# Fitting a nanobody to a DUF6950 family protein

A tryptophan on a helix marks this binding site on the DUF6950 family protein of Klebsiella variicola. The site also takes in a short loop and a helical stretch bearing glutamate and tyrosine.

Target sequence: MNNIYKIAEDVLSKPFIQGENDCNILALRVLDEVAGTEWVKVAKYKTLKAGYKQLKSLGYTYTIDIIKEYADEVTHTIDGDIWVDNEDNHTLALVMSDRLVRVNSEHDGFTLSHKNNKGTYYRIRK

Starting nanobody (VHH): DVQLQESGGGLVQAGGSLRLSCAASGSISRLLLMGWWRQAPGKEREFVARINRTNSRGLADSVKGRFTISIDSAENTLALQMNRLKPEDTAVYYCFALKRRAYWGQGTQVTVSS

Here is the predicted structure of the unmutated complex.
Amino acid sequence: MNNIYKIAEDVLSKPFIQGENDCNILALRVLDEVAGTEWVKVAKYKTLKAGYKQLKSLGYTYTIDIIKEYADEVTHTIDGDIWVDNEDNHTLALVMSDRLVRVNSEHDGFTLSHKNNKGTYYRIRK
Amino acid sequence: DVQLQESGGGLVQAGGSLRLSCAASGSISRLLLMGWWRQAPGKEREFVARINRTNSRGLADSVKGRFTISIDSAENTLALQMNRLKPEDTAVYYCFALKRRAYWGQGTQVTVSS
């Protein structure tokens, strides 16, 4: 458990920084932890625009498209599940303690928010 | 180091089929994905198909229903079955592998005549 909680704690303690502490990096850190991949090492960008270009060069549109290759859609969540906004698939969050770890409205950090039905939840397979 | 060797390209008439193969060797444990990209004259290289080690597949919209990607994990051989080929499929097809960086084959020419 442990390591997902540590990821959430780390992300919440730091400012939002494109390519270092953003929702794509959060999701990929969780993916790497659960699935044993090294996607974070591939995700080397300094701006979100560069990150989106990198996704396109690999045949993906959104980071959630990578996650979905390792995950199943779920309706009842547990810690470690990934939420994606149905209206903006670039917006991702981590489920932790029945809340969402997600970028705050100012886009200068992360916050805890309530879970909702405005997105879809995915569970990464071990 | 990852080495990729393509084969199976050639000339085919529209509506025909081709099967491309790519043999992967070298440091190929824990690849994140393998796939096929293509480059037509005067165009940028574009995604065609990918497969990851969980056997999850993605295909470009332009080839869905016509192309199939598969992998023989015992021989580390990637295949692209191309059916109902169209002249717009004419391109150099590159095998691709992703680990910590991208690795590319030298490419194989596919030419679809009308």

The structures and effects on binding described here are a prediction model's presumably reasonable guesses, not measurements. Numbering is sequential along each chain and follows no antibody scheme. Every substitution is in the binder, and each mutant is compared with the working design, the best so far.

## The target's W39, V42 and L58 patch and its surroundings

What happens with R to S at position 30 and F to Y at position 96? Computed binding goes down, and the mutant cannot be placed reliably. In CDR1, R30 had hydrogen-bonded to the backbone of target G36, while F96 in CDR3 lay against target L58. Losing the bond or bringing a hydroxyl up to the leucine could be responsible.

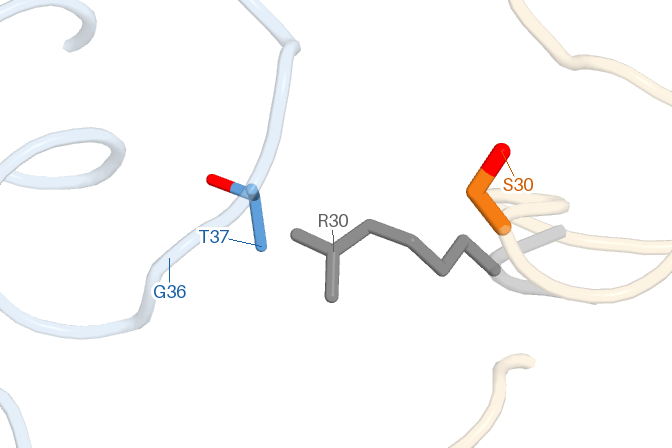
R to S at position 30 near target G36 and T37, with the old side chain gray, the new one orange and the target's residues blue. Throughout, dashed lines are the polar contacts of just the one model drawn; the text counts only contacts that most of the models share.

How about R to I at position 50, S to K at 56, L to G at 98 and K to W at 99? Computed binding falls steeply, with no dependable pose. In the working design, R50 forms a salt bridge with target E69, rests on target Y60, and hydrogen-bonds to that tyrosine and the backbone of target G59. Binder L98 covers the target's hydrophobic patch of W39, V42 and L58. Isoleucine cannot make those polar bonds and glycine has no side chain to bury, so both are suspects.

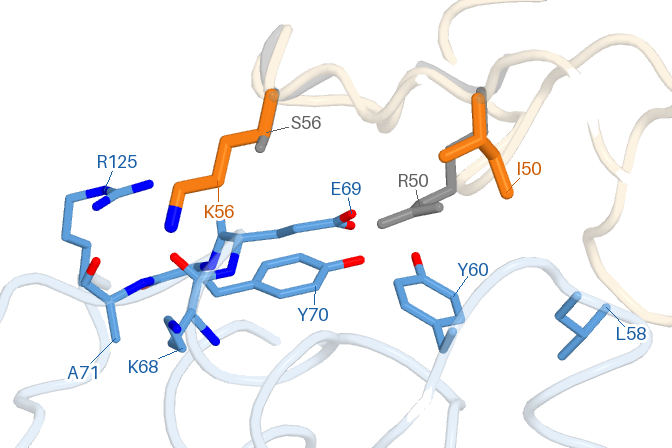
R to I at position 50 and S to K at 56, overlaid on the earlier pose near target Y60 and E69.

What follows from L to I at position 33 and R to S at 50? Again computed binding goes far down, and the pose is uncertain. L33 had touched target W39 and Y60, where isoleucine's different branching may fit less well. Serine, short and uncharged, probably cannot replace arginine's link to target E69.

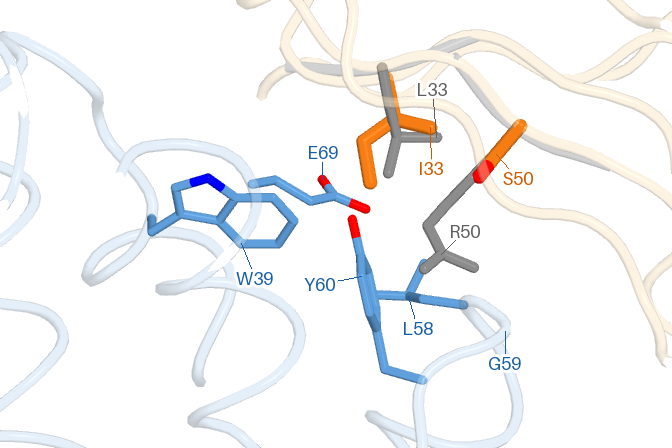
R to S at position 50 and L to I at 33, overlaid on the earlier pose near target W39, Y60 and E69.

What of R to Y at position 30, L to K at 32, R to A at 53 and L to D at 98? The drop in computed binding is large, and no clear complex emerges. Both arginines had bonded to the backbone of target G36, and both leucines had met target W39 and V42. Burying charges against these nonpolar side chains is probably costly.

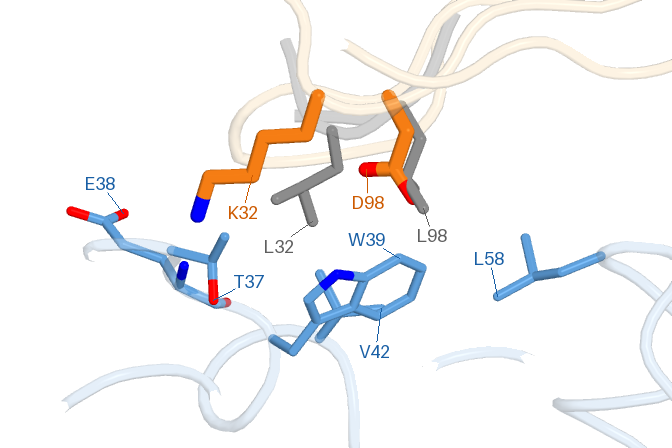
L to K at position 32 and L to D at 98, overlaid on the earlier pose near target W39, V42 and L58.

## CDR2 and CDR3 against the target's helices

How does a mutant fare with R to S at position 30, T to I at 54, R to G at 100 and A to G at 102? Computed binding holds about level, so the starting design stays. S30 gives up the bond to target G36, and I54 keeps contact with target Y70 without threonine's bond to the target's E69 backbone. Positions 100 and 102 had little contact to lose. The bond from R30 looks dispensable, which casts suspicion on Y96 in the first mutant.

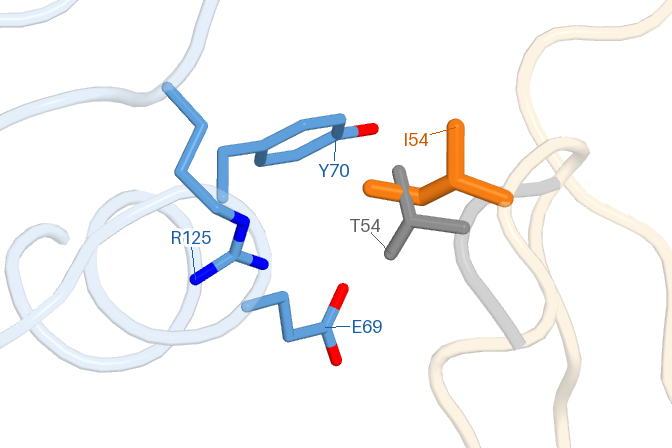
T to I at position 54 beside target E69, Y70 and R125.

What does L to I at position 98 do alone? Computed binding goes up, and this becomes the working design. I98 keeps target V42 and L58 but leaves W39, while binder F47 replaces binder W37 against target L58. The side chain is still hydrophobic and equally large, so a subtly different fit may explain the gain.

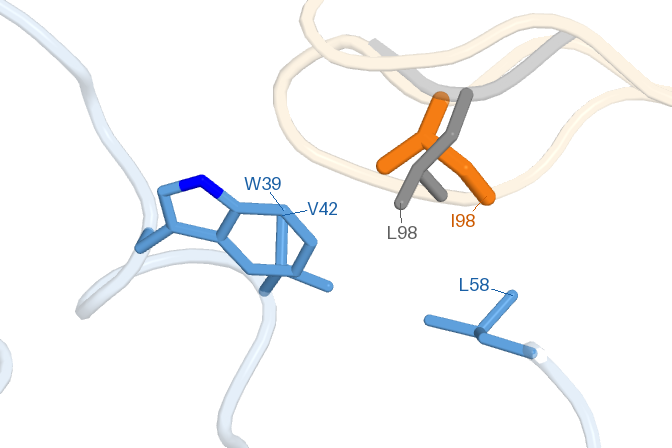
L to I at position 98 among target W39, V42 and L58.

What comes of T to I at position 54, N to R at 55, S to V at 56 and K to D at 99? Computed binding rises, and all four are kept. I54 and V56 lie against target Y70 and E69 respectively, as their predecessors did, perhaps offering more nonpolar surface to the ring and the glutamate's carbon stem. R55 has no lasting contact, and D99 only grazes target V42.

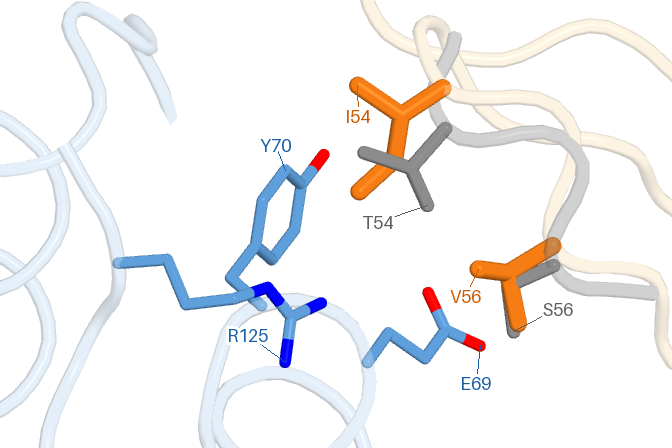
T to I at position 54 and S to V at 56 beside target E69 and Y70.

What if CDR2 takes R to W at position 50, N to H at 52, R to N at 53 and V to R at 56? Computed binding goes down sharply, and the binder shifts. R50, N52 and V56 had all engaged target E69, and none of their replacements does. W50 and H52 bond instead to the backbones of target S57 and L58, apparently a poor exchange, while N53 and R56 find no steady partner.

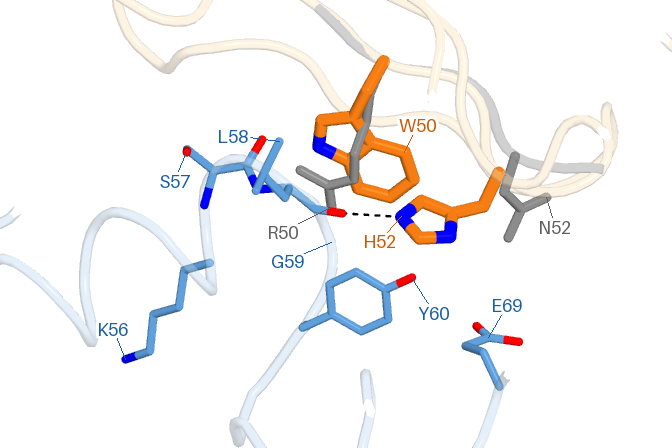
R to W at position 50 and N to H at 52 near target S57, L58, Y60 and E69, with the old binder overlaid on the new pose.

Where do L to F at position 31, R to P at 57, I to L at 98 and A to L at 102 lead? Up goes computed binding, and the mutant becomes the working design. L98 regains target W39, and L102 reaches target L58, which alanine did not. Binder F31 and P57 make no stable contact. Wider cover of the hydrophobic patch is a plausible cause, but the return to leucine cannot be credited, since isoleucine did better when tested alone.

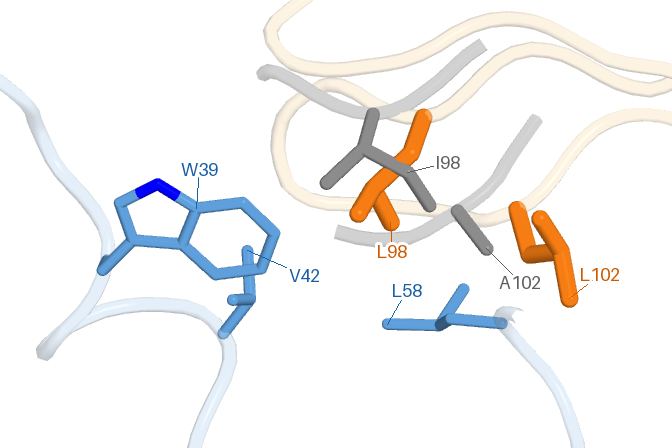
I to L at position 98 and A to L at 102 with target W39, V42 and L58.

What is the effect of V to Y at position 56 and L to W at 98? Computed binding drops a long way. Y56 still meets target E69, and W98 still meets the hydrophobic patch. However, binder L32 loses target V42, and binder W37 loses its bond to the backbone of target S57. The larger rings may be crowding their neighbours out of place.

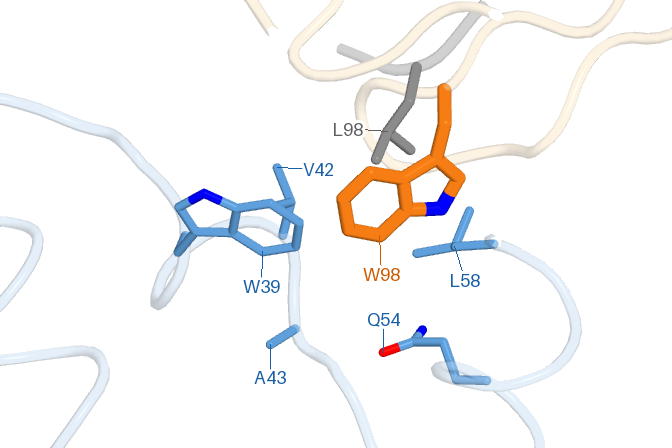
L to W at position 98 among target W39, V42, A43, Q54 and L58.

## Around the target's Y60, E69 and Y70

How does N to I at position 52 fare by itself? It sends computed binding far down and leaves the pose unresolved. The amide of N52 had hydrogen-bonded to target E69. Isoleucine is similar in size but has no side-chain donor, which suggests that the glutamate needs a polar partner here.

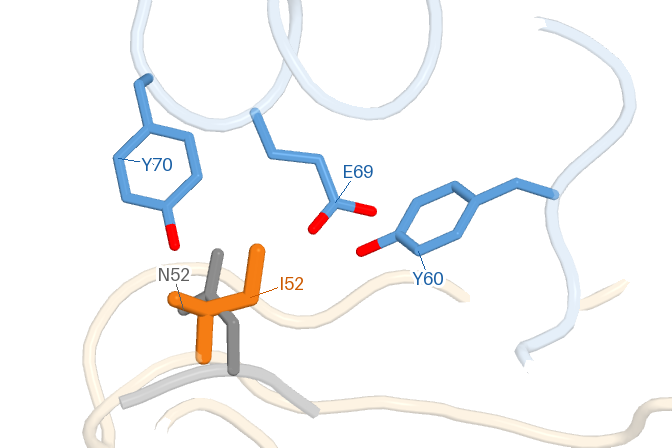
N to I at position 52 near target Y60, E69 and Y70.

And L to A at position 32, R to I at 50, N to D at 52 and L to M at 98? Computed binding falls heavily, with no trustworthy placement. The salt bridge from R50 is no longer possible, and D52 would face target E69 with a like charge. A32 would also offer less surface to target W39 and V42. Methionine's effect cannot be separated from these.

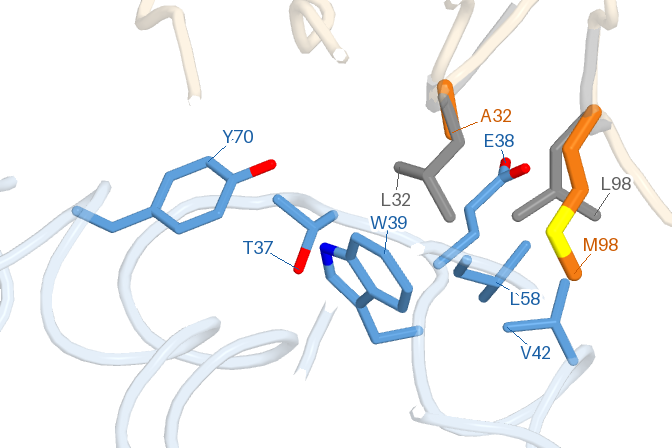
L to M at position 98 and L to A at 32, overlaid on the earlier pose near target W39, V42 and L58.

What results from R to Q at position 50, N to Q at 52, I to Q at 54 and F to Y at 96? There is a large fall in computed binding, and no settled pose. Glutamine can hydrogen-bond, but it lacks arginine's charge and is longer than asparagine, so polarity alone may not satisfy target E69. The mutant also trades away isoleucine's nonpolar surface at target Y70 and carries the already suspect Y96.

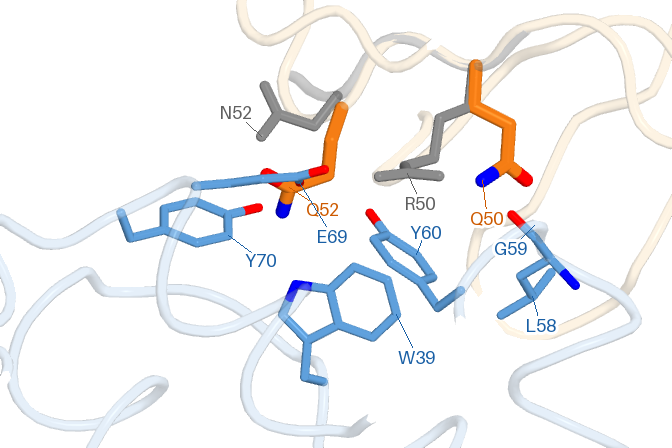
R to Q at position 50 and N to Q at 52, overlaid on the earlier pose near target G59, Y60 and E69.

What about R to E at position 53 with F to Q at 96? Computed binding goes up, and both substitutions carry forward. R53 and F96 had only brushed target E38 and L58, respectively. Now E53 rests against target Y70 and hydrogen-bonds to it, while Q96 bonds to the backbone of target S57. Binder W37 gives up its own bond to that backbone and gains contact with target L58. Either new polar pairing could account for the improvement.

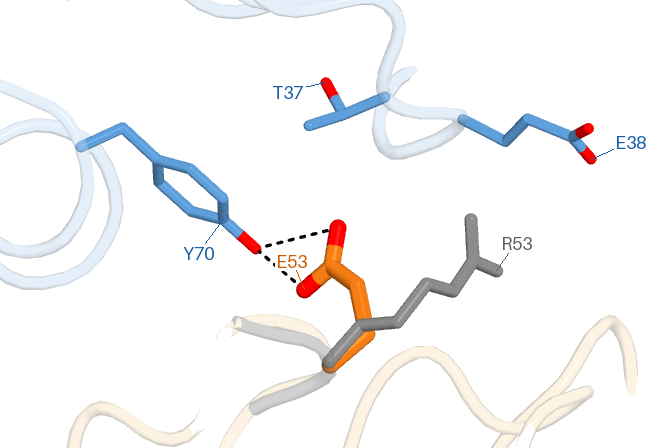
R to E at position 53 with target T37, E38 and Y70.

What does R to M at position 50 do on its own? Computed binding plunges, and the binder has no reliable position. Methionine is long and flexible, yet cannot reproduce the salt bridge to target E69 or the hydrogen bonds to target G59 and Y60. This isolated substitution is the clearest sign that arginine's charged tip matters.

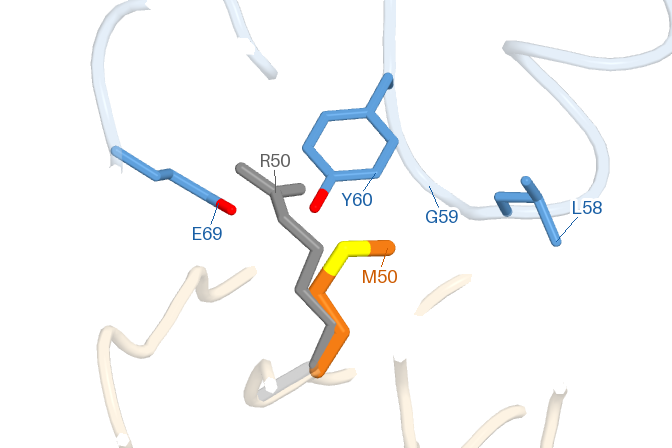
R to M at position 50, overlaid on the earlier pose near target G59, Y60 and E69.

## From the hydrophobic patch to the target's Y70

How do E to V at position 53, L to V at 98, R to S at 100 and L to A at 102 play out? Together they take computed binding a long way down. V53 scarcely reaches target Y70, and V98 retains only target L58. S100 loses arginine's contact with target K41, and A102 no longer reaches target L58. Shorter side chains seem to leave too much uncovered, even though a pairing of like charges is removed.

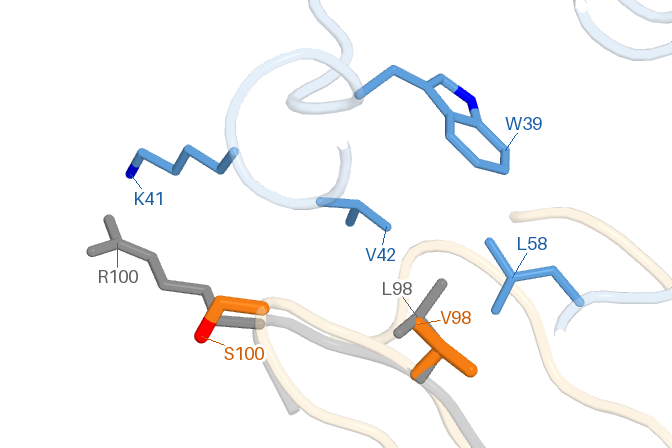
L to V at position 98 and R to S at 100 with target W39, K41, V42 and L58.

What happens after L to D at position 32, E to T at 53, I to V at 54 and L to T at 102? Computed binding is much lower, and the pose is in doubt. D32 would put a charge where leucine met target W39 and V42, near the acidic target E38. The other three side chains are smaller than before and may loosen contact with target Y70 and L58.

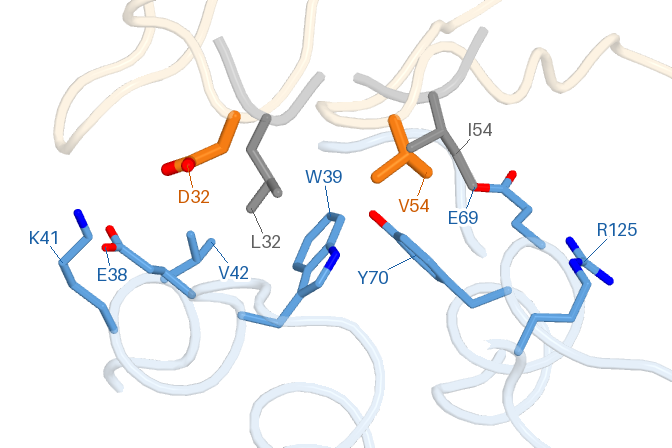
L to D at position 32 and I to V at 54 near target E38, W39, V42 and Y70.

What comes of L to T at position 32, N to R at 52, E to Y at 53 and I to E at 54? Computed binding goes down steeply, without a convincing pose. T32 offers less nonpolar surface to target W39 and V42. R52 may be too long for asparagine's place at target E69, and E54 could repel that glutamate. No single cause is isolated.

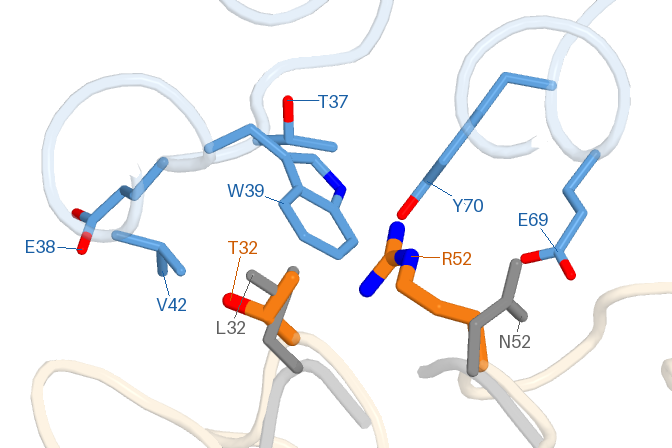
L to T at position 32 and N to R at 52 near target W39, V42, E69 and Y70.

## The whole interface

The best design is the mutant that introduced E53 and Q96, and its computed binding is far above that of the start. It also carries F31, I54, R55, V56, P57, D99 and L102.

Final sequence: DVQLQESGGGLVQAGGSLRLSCAASGSISRFLLMGWWRQAPGKEREFVARINEIRVPGLADSVKGRFTISIDSAENTLALQMNRLKPEDTAVYYCQALDRRLYWGQGTQVTVSS

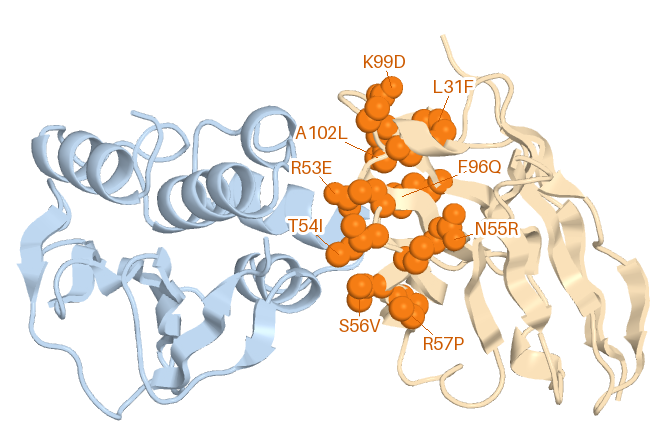
The final complex, with the target pale blue, the binder pale orange and side chains that differ from the start as orange spheres.

The predictions favor a precise polar anchor on target E69: arginine at binder position 50, which also bonds to target G59 and Y60, and asparagine at 52. Single substitutions support both choices.

Beside this anchor, they favor medium-sized hydrophobic side chains over target W39, V42 and L58, with leucine at binder positions 32, 33 and 102 and leucine or isoleucine at 98. The binder's framework residues W37 and F47 cover the target from S57 to G59. With support only from combined substitutions, the predictions also favor E53 and I54 at target Y70, V56 at target E69, and Q96 at the backbone of target S57.

They argue against removing the charge at binder position 50 or the amide at 52. Less directly, they discourage charged or small residues at 32 and 98, a bulky ring at 98, and shortening several contacting side chains at once.